The target was a DfrB family trimethoprim-resistant dihydrofolate reductase from Hyphomicrobiales.

Target sequence: MAILSALSAAGYAIEAPHKFRILDRVTKISGSSWTGRVVGFYSTKLTPTGYCVESENEPGSVQIYPEAALRTCDGGANG

Starting minibinder sequence: NSENVFDMVTRALETLMEQGGLTEQMKEDAKEGLENAEEILEAAKKLGDSDKLVRRMAKMVTAYRKLIAKIEKEEEENQ

Folding the sequences together gives this model.
Amino acid sequence: MAILSALSAAGYAIEAPHKFRILDRVTKISGSSWTGRVVGFYSTKLTPTGYCVESENEPGSVQIYPEAALRTCDGGANG
Amino acid sequence: NSENVFDMVTRALETLMEQGGLTEQMKEDAKEGLENAEEILEAAKKLGDSDKLVRRMAKMVTAYRKLIAKIEKEEEENQ
Repeated sequence: MAILSALSAAGYAIEAPHKFRILDRVTKISGSSWTGRVVGFYSTKLTPTGYCVESENEPGSVQIYPEAALRTCDGGANG
Repeated sequence: NSENVFDMVTRALETLMEQGGLTEQMKEDAKEGLENAEEILEAAKKLGDSDKLVRRMAKMVTAYRKLIAKIEKEEEENQ
């Protein structure tokens, strides 16, 4: 899996904690239900921690989201 | 690095447009992606993100717009 190798080359022992990892299943916190897998990270001055998510139902349909817009699909432990 | 992720998203969207089989769900996802991408693009210009990042975001915005327009055109034909 080349994604893990690319993260290692980019200094994966990282200073910025990511709430989600590559291949984690995530969904939108609000709005219509949508499930995808994390396939990448991005960072901009506006969005310090962001994710690229690929839809499970429609391969190739990708979106970018700030961290605050997502939650894990198995994160129902809100207790 | 963020620019590589943006290129990946752009290529995925272009591939979707070439493959066909575009769905209502893809349109809704793309509209959300477009809003996010436009916000990031405008912020990148204002906050002084690199020229490379701005260029990558502009290409992504264009890809989302083209995908949405293609789906809406198909919807008009099927009304």

All structures and effects on binding described here were computed by a predictive model, not measured in a laboratory.

## Step 1: D29N

Applied to the starting binder, D29N was predicted to benefit binding. In binder helix 2, Asp29 had rested against target Gln63, with its negative charge close to that of target Glu58. Asn29 kept the Gln63 contact and formed a hydrogen bond to target Ser61. A neutral amide of similar size probably relieved the repulsion while still suiting these polar surroundings. This design became the incumbent, the best so far and the basis for the next step.

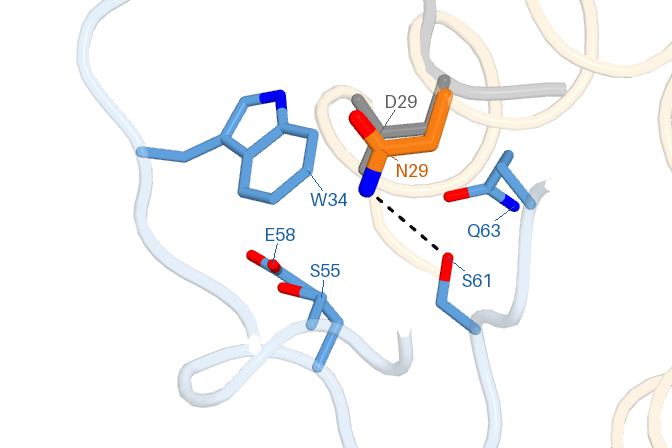
D29N, with the old side chain in gray, the new one in orange, and target residues including Glu58, Ser61 and Gln63 in blue. The close-ups each come from a single predicted structure, whose polar contacts are dashed; the discussion ignores those that don't recur across predictions.

## Step 2: F6S

Under F6S, the interface was predicted to become far weaker. Phe6, in binder helix 1, had packed against target Tyr42 and Thr44. The variant could not be placed reliably on the target, but a small, polar serine presumably could not cover the surface that the aromatic ring had buried. The incumbent kept Phe6.

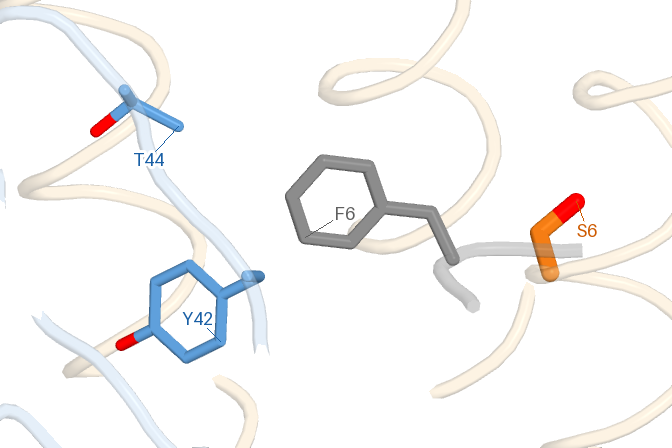
F6S overlaid on the earlier design's pose, beside target Tyr42 and Thr44.

## Step 3: G33S

The G33S variant outperformed the incumbent in the prediction and replaced it. Gly33, in binder helix 2, had only grazed target Gln63. Ser33 packed against that residue and hydrogen-bonded to the backbone of target Ile64, suggesting that a small hydroxyl side chain made good use of the space.

Other contacts shifted too. Binder Asn36 and Met60 gained packing against target Ile64 as binder Ile40 lost it, binder Met57 replaced Leu53 against target Thr44, and binder Asn29 lost its bond to target Ser61.

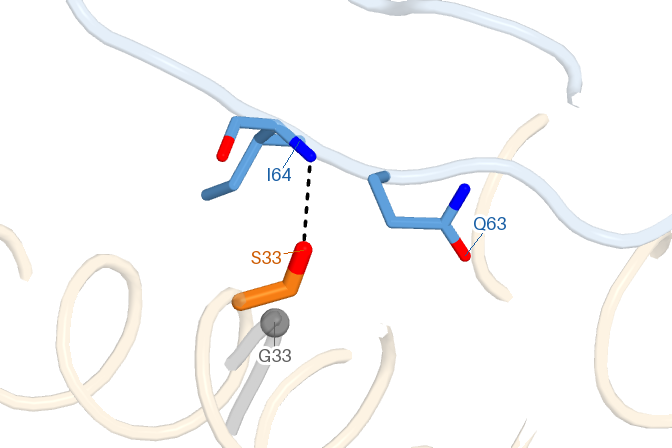
G33S beside target Gln63 and Ile64.

## Step 4: E32D and N36I

With E32D and N36I, the binder's predicted engagement with the target was enhanced. Both positions lay in helix 2. Asp32 kept the salt bridge to target Lys28 and the hydrogen bond to target Tyr65, though it no longer packed against that tyrosine. Ile36 gave up the asparagine's hydrogen bond to the target Ile64 backbone, but extended its packing from Ile64 to target Tyr65 and Pro66. Broader nonpolar contact may have outweighed the lost bond, although neither substitution was tested alone. Both were carried forward.

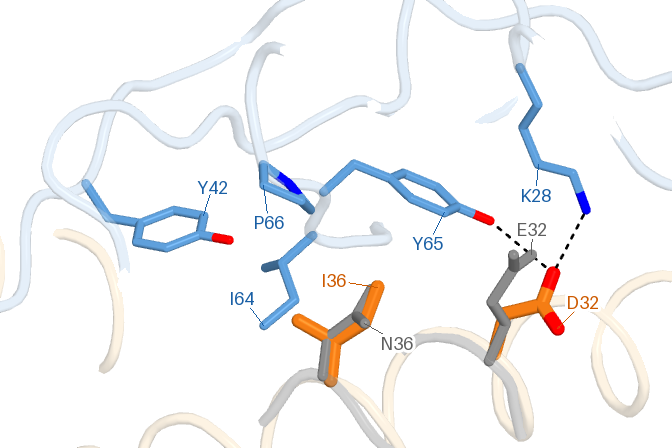
E32D and N36I with target Lys28, Ile64, Tyr65 and Pro66.

## Step 5: A37G

A37G was predicted to be roughly neutral for binding. Ala37, in binder helix 2, had made only glancing contact with target Ile64, and glycine did the same. The methyl group apparently contributed little to the interface, and the incumbent stayed unchanged.

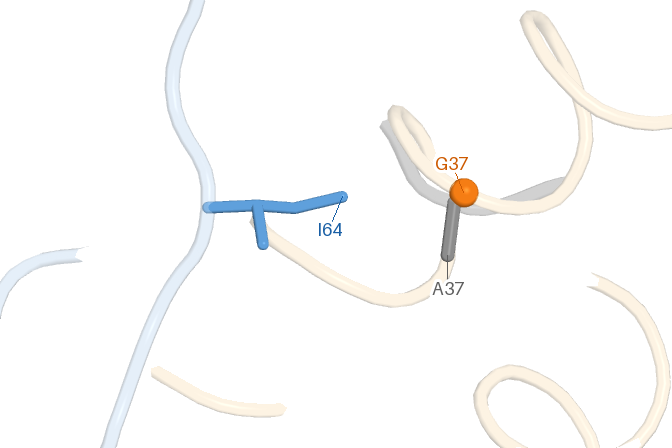
A37G near target Ile64.

## Step 6: A37G and D51P

Under A37G and D51P together, the modelled interface became neither clearly stronger nor weaker. Gly37 again only brushed target Ile64, while position 51, in binder helix 3, had no lasting target contact as either aspartate or proline. Glycine and proline often destabilize helices, but seemed tolerated here. Neither was kept.

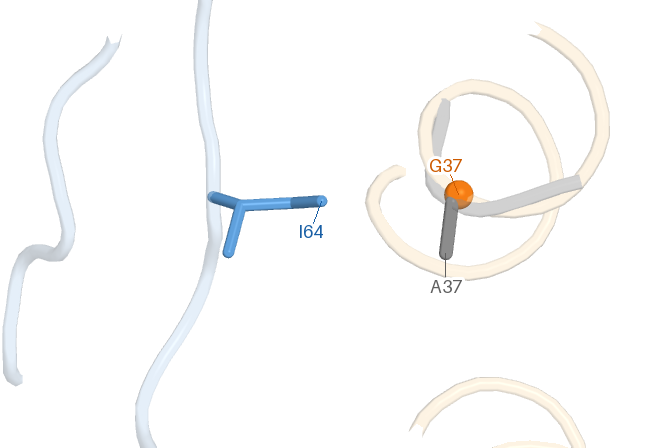
A37G in the double variant, near target Ile64.

## Step 7: N1S, M8Y and E24S

The set N1S, M8Y and E24S was predicted to outperform the incumbent. Binder positions 1, in the terminal loop, and 24, in helix 2, made no persistent target contact before or after. In helix 1, Met8 had scarcely reached target Val39, whereas Tyr8 packed against target Cys52 and Val62. Binder Val9 meanwhile lost its contact with Cys52. An aromatic ring covering this nonpolar patch offered the most visible explanation, but its effect was not separated from those of the serines. All three entered the incumbent.

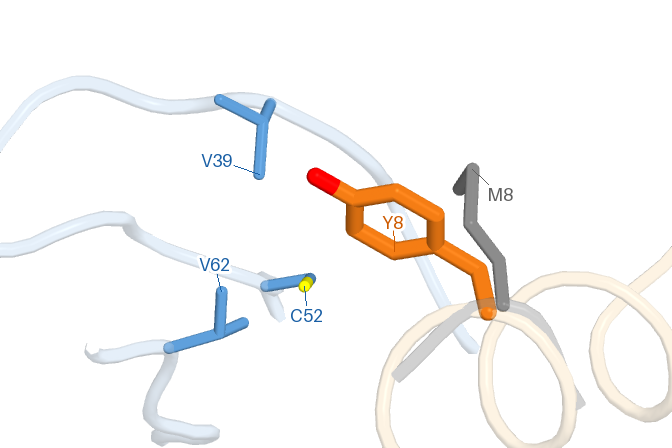
M8Y with target Val39, Cys52 and Val62.

## Step 8: S2N and E39L

When the binder took on S2N and E39L, its predicted engagement stayed about the same. Ser2, in the terminal loop, had touched target Tyr42 and hydrogen-bonded to the target Ser43 backbone, and Asn2 did neither. In helix 2, Leu39 met target Leu46 more loosely than Glu39 had, despite being more hydrophobic. Binder Met57 also left target Thr44. New packing may have offset these losses, as binder Val5 reached target Gly40 and Tyr42, and binder Ile40 also reached Tyr42. The pair was not adopted.

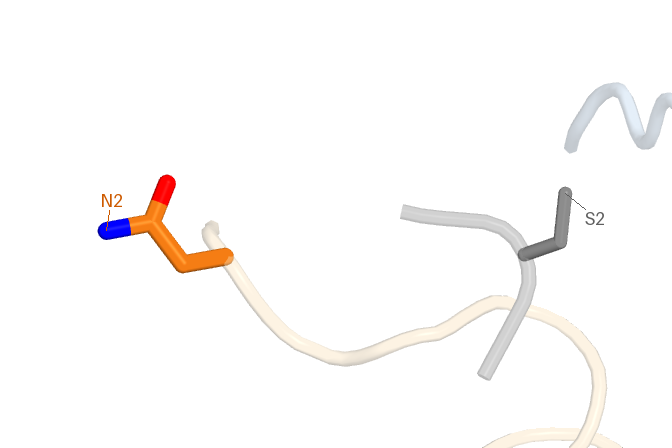
S2N with the old binder overlaid on the new pose and no target residue near enough to draw.

## Step 9: L16N, N29V and G48S

Applied together, L16N, N29V and G48S were predicted to be highly detrimental to binding. In the incumbent, Leu16 of helix 1 lay against target Gly60 and Ser61, Asn29 of helix 2 hydrogen-bonded to target Ser55 and touched Gln63, and loop residue Gly48 made a backbone hydrogen bond to target Lys45. The variant gave no trustworthy bound structure. Lost nonpolar cover at 16, a lost amide at 29 or reduced loop flexibility at 48 could each have contributed. All were discarded.

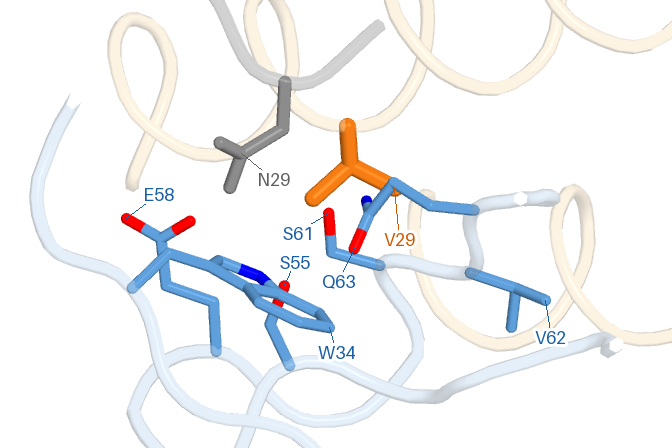
N29V overlaid on the earlier design's pose, among target residues including Ser55, Glu58 and Gln63.

## Step 10: I40L

Under I40L, the predicted strength of the interface hardly changed. Ile40, in binder helix 2, had sat loosely near target Tyr42, Thr44, Leu46, Thr47 and Ile64. Leucine, which branches farther from the backbone, made firmer contact with Tyr42 and Leu46, and binder Leu47 also gained contact with target Leu46. This extra packing brought no clear advantage, so the incumbent stood.

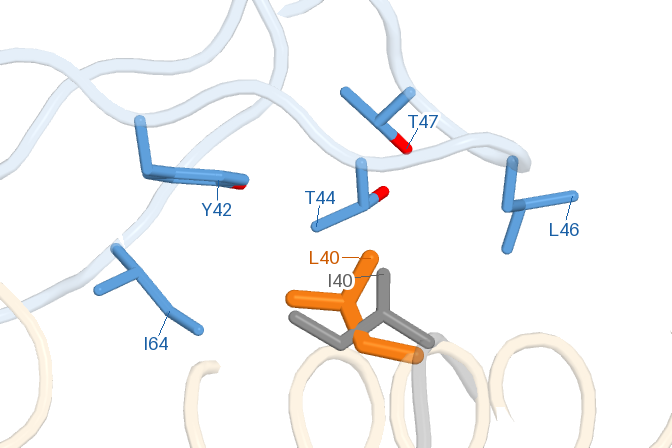
I40L among target Tyr42, Thr44, Leu46, Thr47 and Ile64.

## Step 11: A12K and I40L

The combination of A12K and I40L surpassed the incumbent in the prediction, and both were kept. Ala12, in binder helix 1, had only skimmed target Gly60 and Val62. Lys12 packed against Val62, plausibly through the nonpolar stretch of its side chain, while Leu40 again met target Tyr42 and Leu46.

Binder Val5, Leu13 and Leu47 gained contacts with target Gly40, Val62 and Leu46, respectively. Binder Ser2 released target Tyr42 and Ser43, and binder Tyr8 left Val62. Since I40L alone had been neutral, the gain pointed to A12K, either by itself or in cooperation with Leu40.

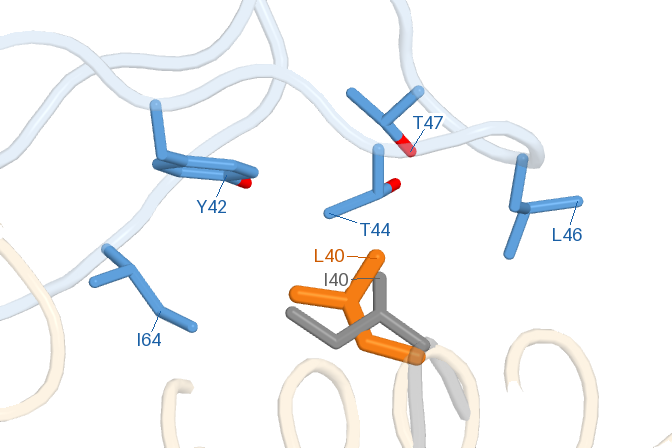
I40L in the double variant, with target residues including Tyr42 and Leu46.

## Step 12: K12Y

With K12Y, the binder's engagement was predicted to be impaired. Tyr12 still packed against target Val62, but neighboring contacts rearranged. Binder Val5 lost target Gly40 and Cys52, and binder Tyr8 also lost Cys52. In exchange, binder Val9 reached Cys52 and binder Ser2 regained target Tyr42 and Ser43. The rigid ring may have seated helix 1 less favorably than the flexible lysine did. The incumbent retained Lys12.

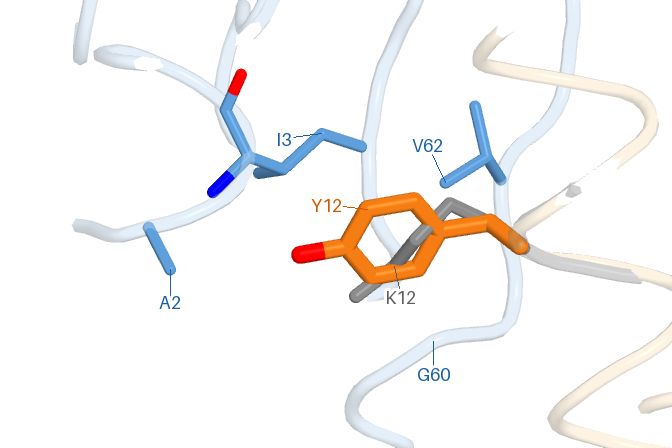
K12Y with the old binder overlaid on the new pose, near target Ala2, Ile3, Gly60 and Val62.

## Step 13: L13A and L16H

L13A and L16H, both in binder helix 1, were together predicted to be detrimental to binding. Ala13 lost the leucine's contact with target Val62, although binder Tyr8 regained that residue. His16 kept contact with target Gly60 and added a hydrogen bond to its backbone, but lost target Ser61. The new bond apparently did not repay the loss of leucine packing, though the cost could not be assigned to either position. Both leucines stayed.

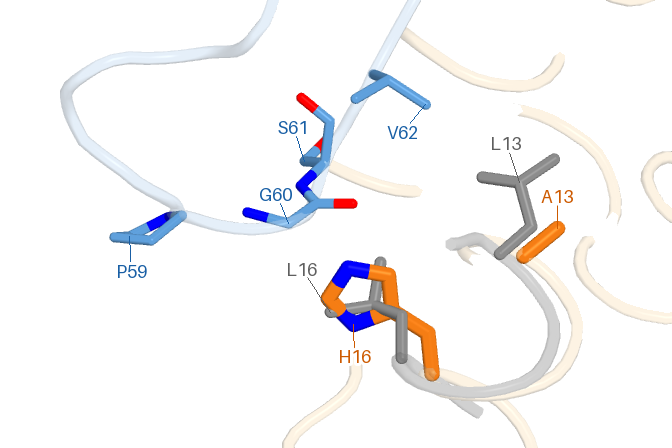
L13A and L16H beside target Pro59, Gly60, Ser61 and Val62.

## Step 14: K12E and S33D

Under K12E and S33D, the interface was predicted to become much weaker. Binder Lys12 had lain against target Val62, while binder Ser33 had fitted against target Gln63 and bonded to the Ile64 backbone. No dependable complex emerged to show the new contacts. Burying a carboxylate in the serine's place would probably be costly, and added negative charge might also repel target Glu58. Neither idea was tested separately, and the incumbent remained.

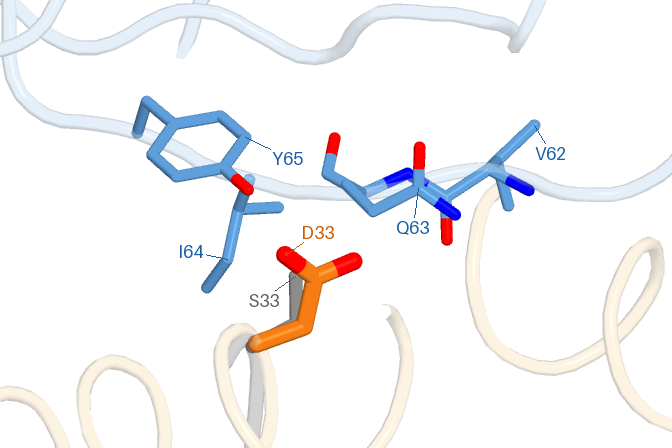
S33D overlaid on the earlier design's pose, beside target Val62, Gln63, Ile64 and Tyr65.

## Step 15: L16A, I36E and A37L

The set L16A, I36E and A37L fell far below the incumbent in the prediction and was dropped. Binder Leu16 had covered target Gly60 and Ser61, binder Ile36 had covered target Ile64 and Tyr65, and binder Ala37 had sat at the edge of Ile64. The variant's placement was too uncertain to interpret. Shortening residue 16, putting charge on a nonpolar patch at 36 and crowding position 37 were all possible causes.

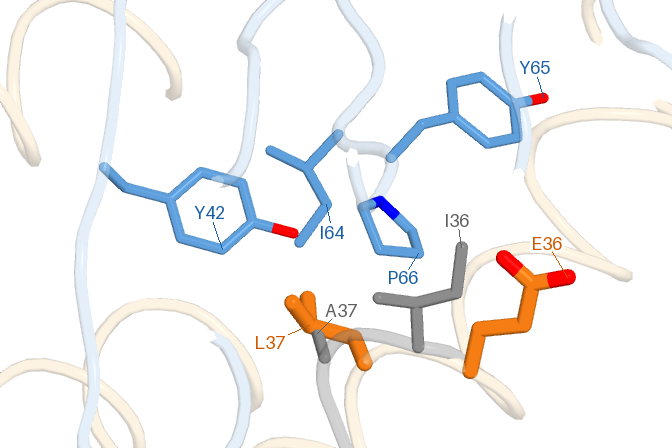
I36E and A37L overlaid on the earlier design's pose, with target Tyr42, Ile64, Tyr65 and Pro66.

## Step 16: L13I

When the binder took on L13I, its predicted engagement was essentially preserved. Ile13, in helix 1, lacked the leucine's steady contact with target Val62. Binder Lys12 gained contact with target Gly60, while binder Thr23 lost its hydrogen bond to target Glu58. Direct packing from position 13 therefore seemed dispensable, at least with an equally large nonpolar residue there. The substitution was not kept.

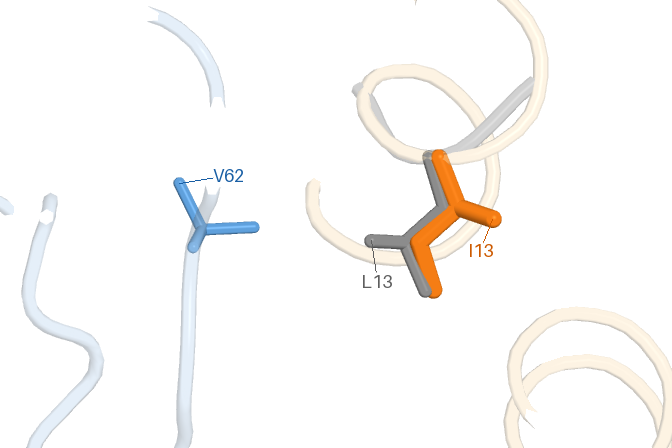
L13I near target Val62.

## The final design and the target's preferences

The best design overall was the incumbent from step 11, carrying N1S, M8Y, A12K, E24S, D29N, E32D, G33S, N36I and I40L. It was predicted to bind far better than the starting design, and its interface was modelled with confidence.

Final sequence: SSENVFDYVTRKLETLMEQGGLTSQMKENAKDSLEIAEELLEAAKKLGDSDKLVRRMAKMVTAYRKLIAKIEKEEEENQ

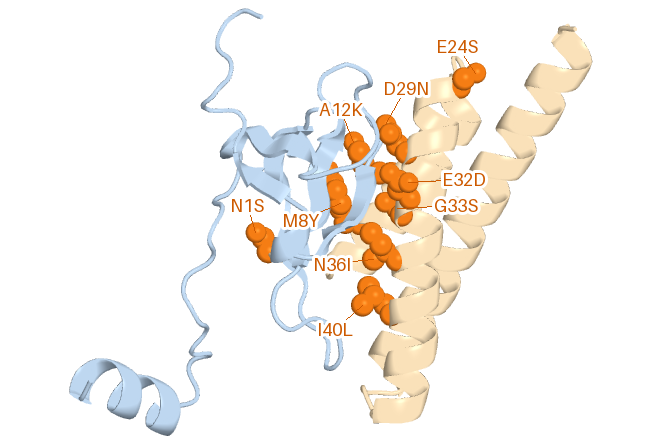
The whole final complex, with the target in pale blue, the binder in pale orange and side chains that differ from the start as orange spheres.

Along binder helix 1, the predictions favored nonpolar cover for the target's strands and adjoining loops: Val5 and an aromatic Phe6 around target Tyr42, Tyr8 on target Cys52, Val9 and Leu13 on target Val62, and Leu16 on target Gly60 and Ser61. At binder position 12, a long, flexible lysine was preferred to alanine or tyrosine.

Along helix 2, they favored a neutral amide at 29, near target Glu58, and a small hydroxyl at 33 that could reach the target Ile64 backbone. The best design also paired an acid at 32 with target Lys28 and placed isoleucine at 36 over target Ile64 and Tyr65. Isoleucine and leucine served about equally at binder position 40.

The predictions argued most directly against a small polar residue at binder position 6, tyrosine at 12 and negative charge at 29. They also disfavored every combination that replaced Leu16 or put acids at 12, 33 or 36, although those substitutions were never tested alone.